Side-chain changes in a nanobody designed against a pentatricopeptide repeat protein

The binder covers a largely nonpolar, helical patch on a pentatricopeptide repeat-containing protein from Pentapetalae. All structures and binding effects described here come from modeling and have not been tested by experiment.

Target sequence: MDENEVEPNVNTFKILISIYCGMGHWNNTYKYFTEMIEEKCLRPSESVYDMVLKQLRKAGQLRKHEELVEKMVDRGFASRSV

Starting nanobody: EVQLVESGGGLVQPGGSLRLSCAASGRTSSIAIMAWFRQAPGQEREFVAGIVWDFNLRLYADSVRGRFTNSRDNSKNTLYLQMNSLRAEDTAVYYCAAISGRLFFRVAREEAYAYWGQGTLVTVSS

Predicted starting complex, target first:
Amino acid sequence: MDENEVEPNVNTFKILISIYCGMGHWNNTYKYFTEMIEEKCLRPSESVYDMVLKQLRKAGQLRKHEELVEKMVDRGFASRSV
Amino acid sequence: EVQLVESGGGLVQPGGSLRLSCAASGRTSSIAIMAWFRQAPGQEREFVAGIVWDFNLRLYADSVRGRFTNSRDNSKNTLYLQMNSLRAEDTAVYYCAAISGRLFFRVAREEAYAYWGQGTLVTVSS
Repeated sequence: MDENEVEPNVNTFKILISIYCGMGHWNNTYKYFTEMIEEKCLRPSESVYDMVLKQLRKAGQLRKHEELVEKMVDRGFASRSV
Repeated sequence: EVQLVESGGGLVQPGGSLRLSCAASGRTSSIAIMAWFRQAPGQEREFVAGIVWDFNLRLYADSVRGRFTNSRDNSKNTLYLQMNSLRAEDTAVYYCAAISGRLFFRVAREEAYAYWGQGTLVTVSS
């Protein structure tokens, strides 16, 4: 069970972000994603990051999309590809 | 093999309150999420409220936020839905449902739920 593994705080954020993103609750998705990377200094998995960006883009949430990319790049968790 | 039994439905006046219960039995240790859905006549079944069992994380549809509160009794494997400030548009059959897998992205989608109760009717009418 992923919830019972070594890093429960990372799993907690993954669950919260997945739930709110799936519900289309973009403010909470953004809130918990930024809390994870900025307040808790935890690295989101590639799958969580890709899911959030895809859903934000699909829903027309382009400012939140751009802000999350910028924050991930600024923290060294992602790079802008060539 | 999870069985879900709802209770507590009934007739209530607008502005009134009801409390629904959903008792789970069987292989309940595998339940990851329990939720309430509702279906008004001629409408699709819609998510109302849910709980991520291990975290006691409570989730609400926007239409009921601030009026409905879900909670659990872990010792009885029971999910409750306290419905306050009821309105005519809350009239529906309310269903309890459960996911045993980790389908968190789909928590508000009825297709993600493997286990369903029989439903309990809530009628809000003056």

Numbering is sequential along each chain and follows no antibody scheme. At the start, the binder's CDR2 places F55 on target I15, L57 on target L16, and L59 on target I19 and Y20. In CDR3, F104 lies against target I15 and I19, and F105 against target C21, G22, M51 and Q55. Binder V107 and framework F47 both meet target M23. Each round mutates the parent, meaning the best design so far.

Round 1 changes N to G at position 56, I to S at 99 and V to P at 107. Binding is predicted to be worse than the parent's. The variant has no reliable pose. Of the three original residues, only V107 steadily touches the target, at M23. Proline may distort CDR3 there, although the other mutations could also contribute.

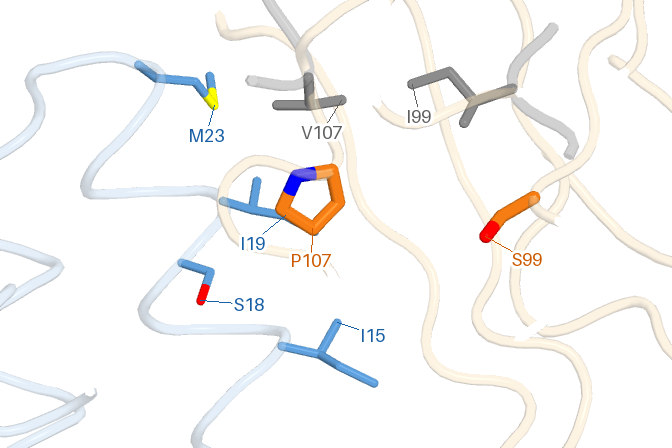
V to P at 107 and I to S at 99 near target I19 and M23, with old side chains gray, new ones orange and target residues blue. The close-ups each come from a single predicted structure, whose polar contacts are dashed; the text goes by what most predictions agree on, which may be fewer bonds.

Round 2 changes D to A at position 54, R to Y at 102 and F to V at 105. Against the parent, it likely loses on binding. No dependable complex emerges. Binder D54 and R102 have no steady contacts to lose, whereas F105 spans target C21, G22, M51 and Q55, a surface that valine is probably too short to cover.

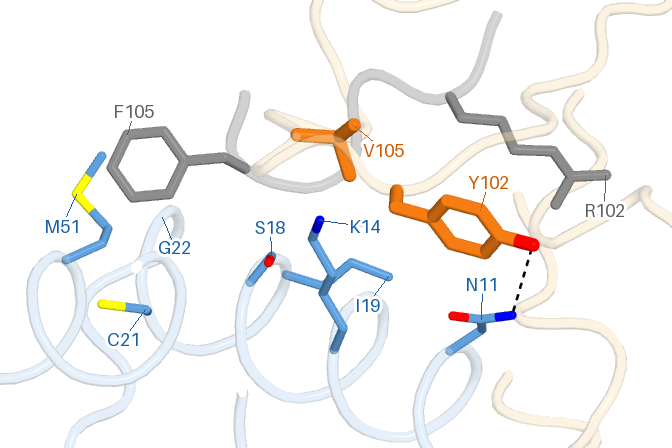
F to V at 105 and R to Y at 102, with target S18, C21, G22 and M51.

Round 3 changes L to F at position 59 and F to R at 104. The computed call is worse. The binder's placement becomes uncertain. Arginine brings a charge where F104 rests on target I15 and I19, and phenylalanine may crowd target I19 and Y20, where L59 fits. Either could explain the loss.

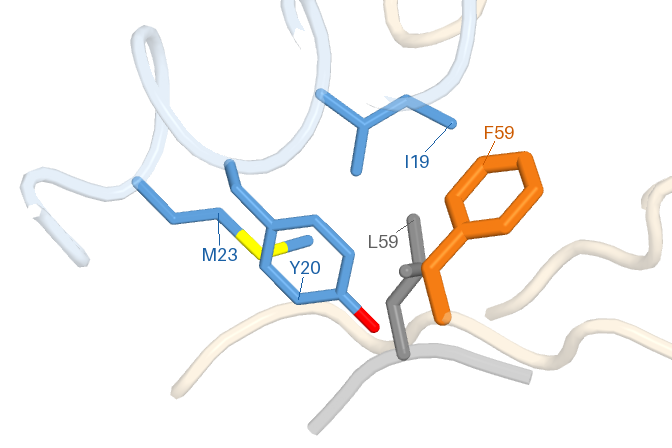
L to F at 59 beside target I19, Y20 and M23.

Round 4 changes A to N at position 32, L to N at 103 and F to Y at 104. The binder is predicted to hold the target more firmly, and this variant becomes the parent. Binder Y104 keeps an aromatic ring on target I15 and I19, while positions 32 (in CDR1) and 103 lack steady contacts before and after. The contacts do not explain the gain.

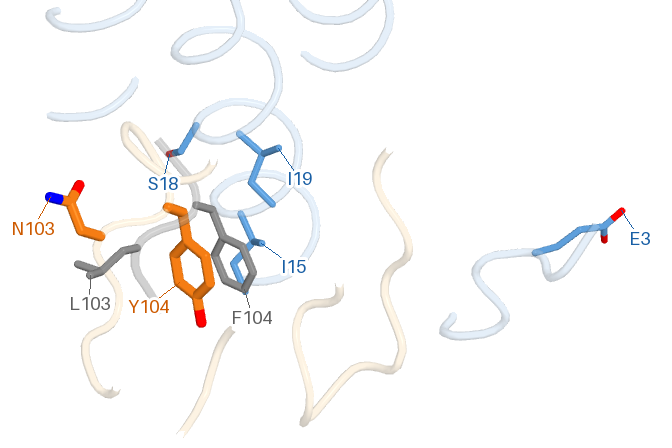
F to Y at 104 and L to N at 103, with target I15, S18 and I19.

Round 5 changes L to A at position 57 and V to I at 107. Modeled binding is judged far worse. The pose is no longer trustworthy. In this parent, L57 only grazes target L16 and I19, and alanine would reach even less. Isoleucine adds a carbon where V107 meets target M23, perhaps more than the space allows.

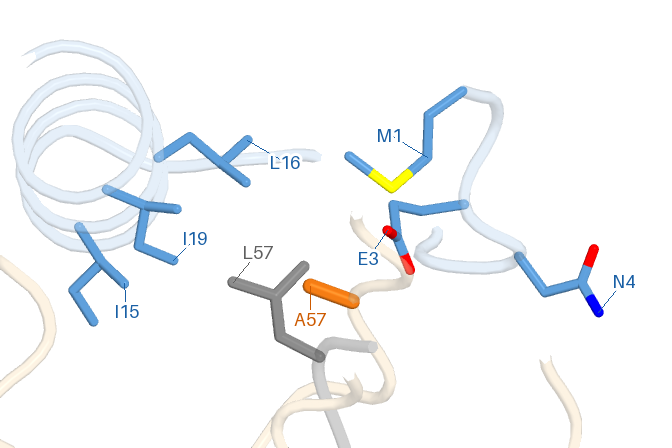
L to A at 57 near target N4, L16 and I19.

Round 6 changes F to L at position 105 and V to L at 107. It likely loses to the parent by a wide margin. No convincing binding mode remains. Both replacements are hydrophobic, so shape probably matters: leucine lacks the flat face that F105 offers target C21 and G22, and it is longer than the valine on target M23.

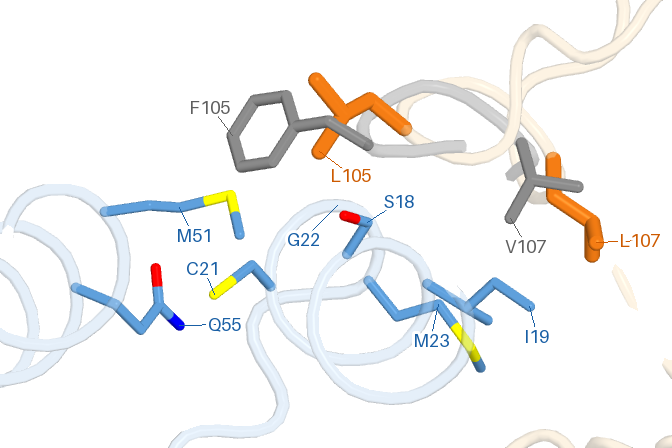
F to L at 105 and V to L at 107, with target C21, G22, M23 and M51.

Round 7 changes F to L at position 55 and R to G at 106. The predicted call is better, and both mutations carry forward. Binder L55 retains target I15 and also reaches target V6, suggesting that a flexible aliphatic side chain suits this nonpolar edge. Position 106 has no steady contact in either form, but glycine could help CDR3 settle, so credit cannot be assigned.

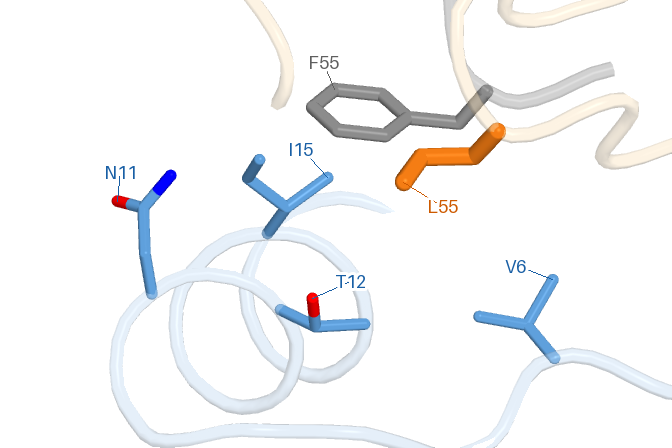
F to L at 55 with target V6, T12 and I15.

Round 8 changes L to R at position 57 and V to T at 107. The binder is expected to hold the target much less firmly. It has no well-defined pose. The parent's L57 now rests on target N4 and L16, and arginine would bring charge to that contact. Threonine keeps valine's shape but puts a hydroxyl by target M23, plausibly weakening nonpolar packing.

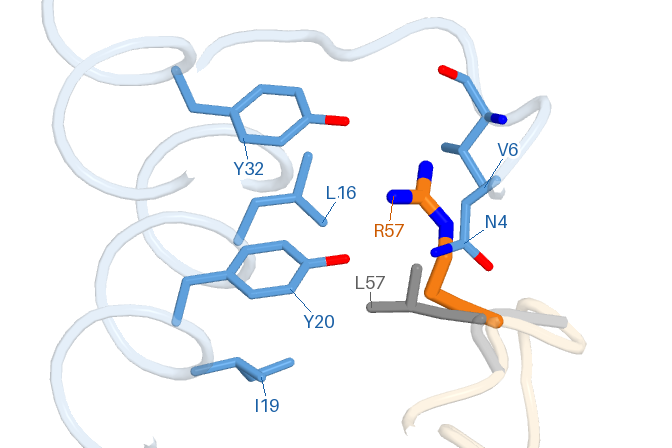
L to R at 57, overlaid on the parent's pose, near target N4, L16 and Y20.

Round 9 changes L to Y at position 57 and L to S at 59. Predicted binding is far worse. The model cannot place the binder with confidence. Tyrosine adds bulk by target N4 and L16, while small, polar serine probably leaves uncovered the target I19, Y20 and M23 that L59 spans in the parent.

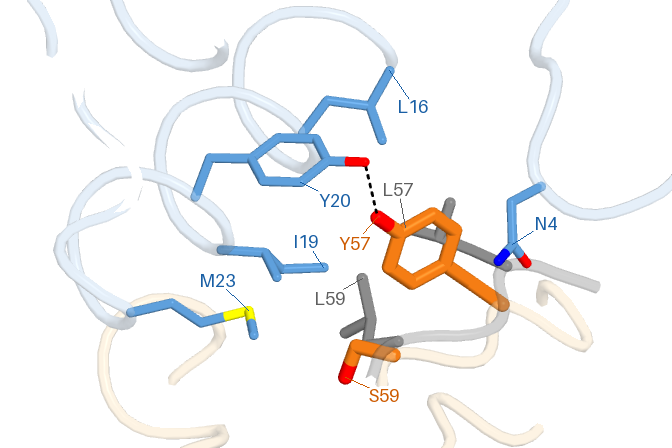
L to Y at 57 and L to S at 59, with target L16, I19, Y20 and M23.

Round 10 changes L to F at position 57 and L to I at 59. It likely ties on binding, and the parent stays. Binder F57 keeps target L16 and trades N4 for I19, while I59 keeps target I19 and M23 but loses Y20. Binder L55 also leaves target V6, and Y104 leaves target I19. These hydrophobic replacements seem to redistribute the packing without improving it.

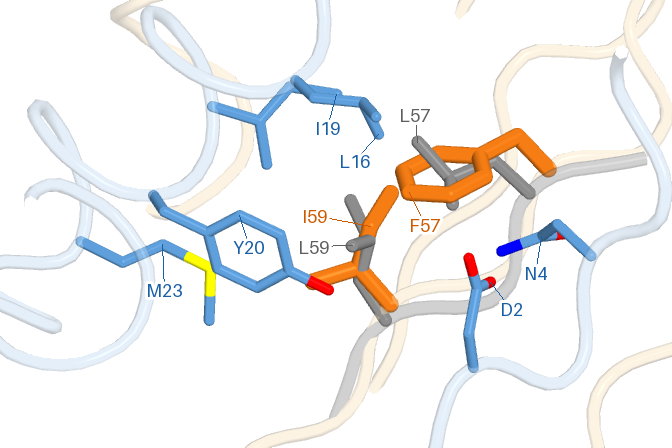
L to F at 57 and L to I at 59, with target N4, L16, I19 and M23.

Round 11 changes W to L at position 53 and R to P at 58. The computed call is no difference, so neither is kept. Position 53 makes no steady contact either way. The backbone hydrogen bond from binder R58 to target N4 disappears with proline, which has no amide hydrogen, and binder L55 loses target V6. Both contacts appear dispensable.

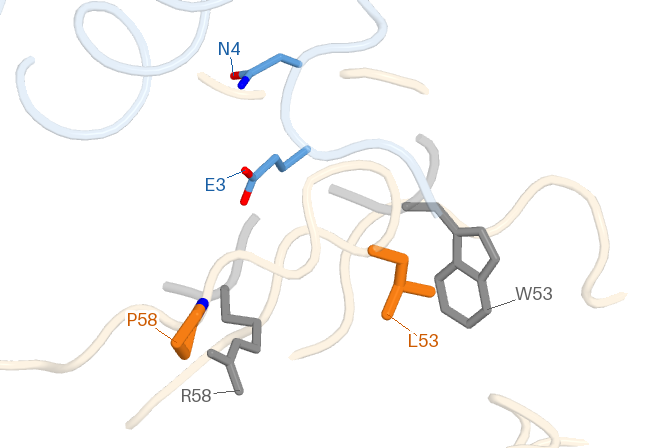
R to P at 58 and W to L at 53 near target E3 and N4.

Round 12 changes L to E at position 59 and Y to G at 104. The modeled hold on the target is much weaker. No credible pose is found. Glutamate would put a charge against target I19, Y20 and M23, and glycine removes the ring from target I15 and I19. Both of these contacts with target I19 are thus altered at once.

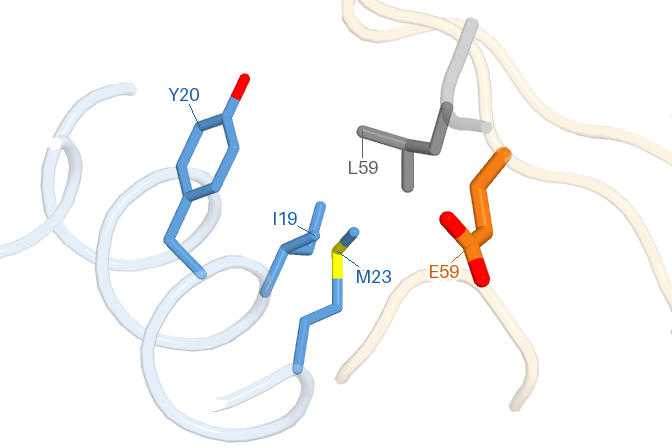
L to E at 59 beside target I19, Y20 and M23.

Round 13 changes Y to Q at position 104 and F to L at 105. Binding is judged far worse in the prediction. The complex is left unresolved. Both neighboring CDR3 rings are gone, and glutamine and leucine probably cannot reproduce their broad contact with target I15, I19, C21, G22, M51 and Q55.

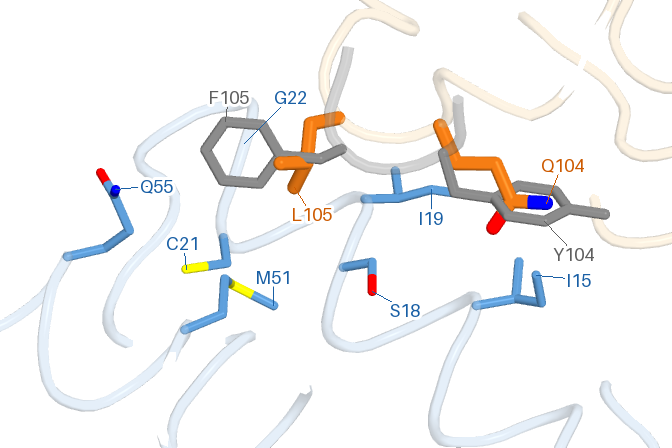
F to L at 105 and Y to Q at 104, with target I15, I19, C21 and M51.

Round 14 changes L to Y at position 59, Y to L at 104 and F to N at 105. It likely loses heavily to the parent. The binder's position is again unreliable. Tyrosine may be too large for the leucine site on target I19, Y20 and M23, but the simultaneous loss of both CDR3 rings could suffice.

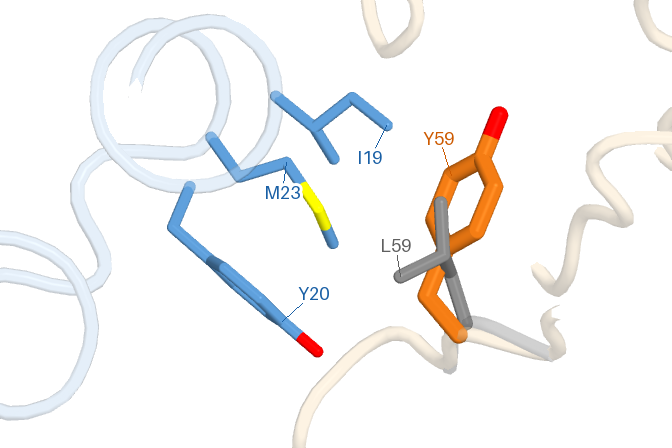
L to Y at 59, overlaid on the parent's pose, with target I19, Y20 and M23.

Round 15 changes L to Y at position 57 and R to Q at 109. The predicted call is a tie, leaving the parent in place. Binder Y57 keeps target N4 and L16 and adds packing and a hydrogen bond with target Y20. However, Q109 merely brushes target G22, whose backbone R109 hydrogen-bonds, and binder L55 loses target V6. Gains and losses may cancel. Since tyrosine is tolerated here, serine 59 is the likelier cause of the loss in round 9.

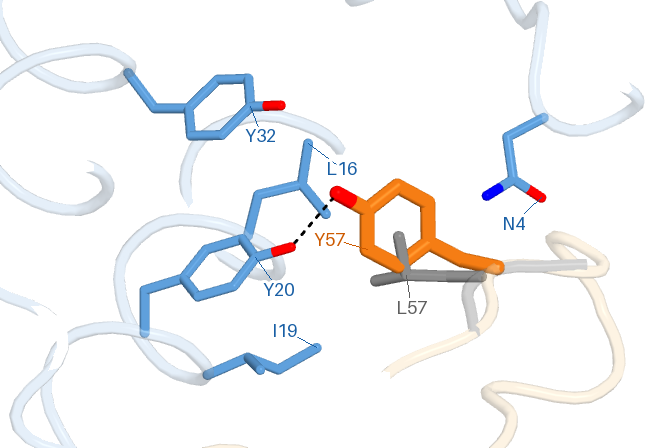
L to Y at 57 with target N4, L16, I19 and Y20.

Round 16 changes N to R at position 56 and A to I at 108. The binder is predicted to grip far less firmly. No clear pose survives. In the parent, N56 only skims target N4, and A108 target M23. These light contacts do not explain so large a loss, though bulkier residues might clash or reshape the loops.

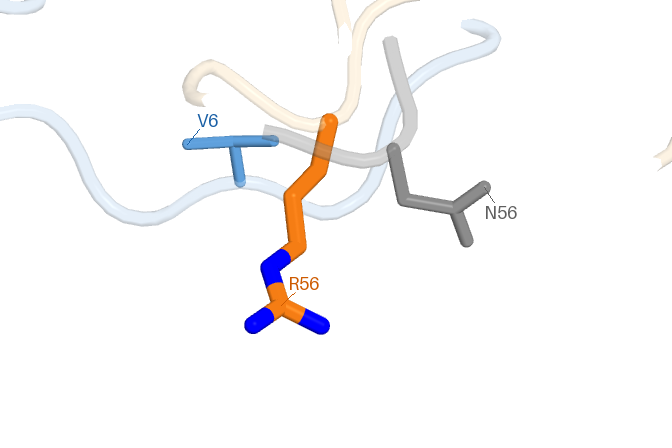
N to R at 56, overlaid on the parent's pose, near target V6.

Round 17 changes L to S at position 55, Y to R at 104 and F to Q at 105. Computed binding is far worse. The model yields no secure complex. Polar or charged side chains replace those covering target V6, I15, I19, C21 and M51, probably giving up much of the buried nonpolar surface.

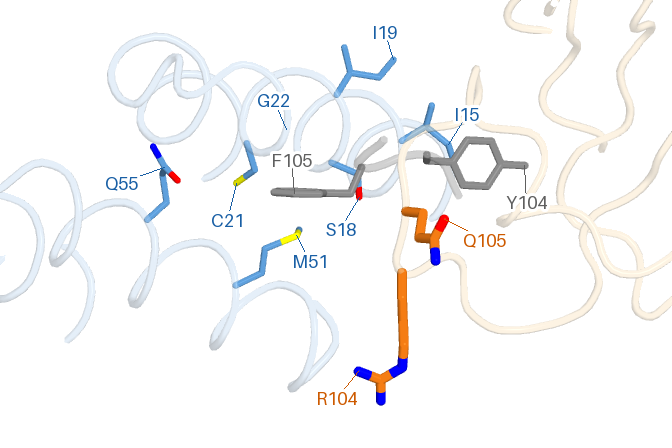
F to Q at 105 and Y to R at 104, with target I15, I19, C21 and M51.

Round 18 changes D to S at position 54 and I to T at 99. It likely wins on binding and becomes the parent. Neither position steadily contacts the target before or after. Elsewhere, binder framework D62 gains a hydrogen bond to H25 in a target loop, while binder L55 loses target V6. The benefit may be indirect, through a shift in loop shape or orientation.

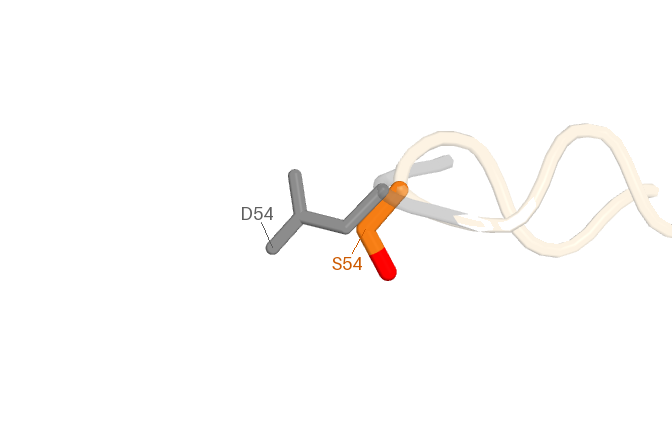
D to S at 54, with no target residue near enough to draw.

Round 19 changes L to K at position 55 and F to L at 105. The modeled call is far worse. The pose cannot be trusted. Lysine brings charge toward target I15, and leucine again replaces the ring over target C21, G22, M51 and Q55, a mutation shared with the losses in rounds 6 and 13.

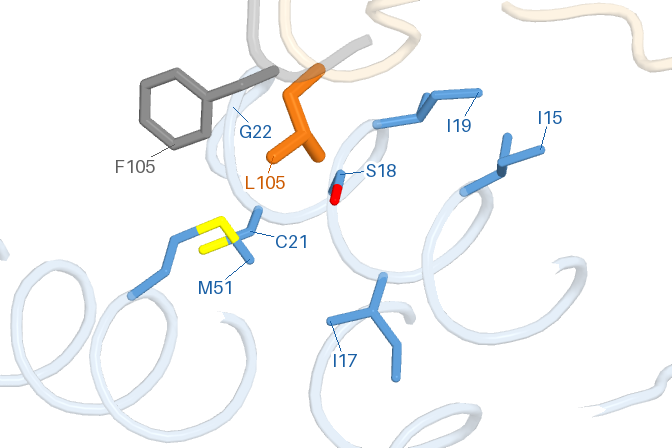
F to L at 105, overlaid on the parent's pose, with target C21, G22 and M51.

The best design is the round 18 variant, which also carries the mutations of rounds 4 and 7. It is predicted to bind far better than the starting nanobody, with moderate confidence in the modeled interface.

Final nanobody: EVQLVESGGGLVQPGGSLRLSCAASGRTSSINIMAWFRQAPGQEREFVAGIVWSLNLRLYADSVRGRFTNSRDNSKNTLYLQMNSLRAEDTAVYYCAATSGRNYFGVAREEAYAYWGQGTLVTVSS

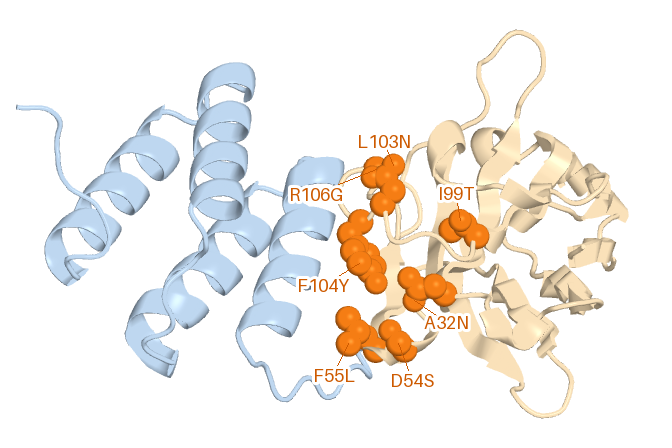
The final complex, with the target pale blue, the binder pale orange and side chains that differ from the start as orange spheres.

For this target, the predictions favor a well-fitted nonpolar surface. In the binder's CDR3, they favor an aromatic ring at 104 on target I15 and I19, phenylalanine at 105 on target C21, G22, M51 and Q55, and valine at 107, joining framework F47 on target M23. In CDR2, they favor leucine at 55 on target I15, and leucine or possibly isoleucine at 59 on target I19 and M23. Position 57, on target L16, accepts leucine, phenylalanine or tyrosine. A hydrogen bond from binder D62 to target H25 may help at the rim.

The predictions argue against charged or small polar residues at these packing sites, removing either CDR3 ring, replacing V107, and adding bulk at 59 or at 56 and 108 together. Each improvement keeps the nonpolar core and includes mutations outside direct contact. Because mutations always come in groups, these preferences remain inferences from recurring patterns.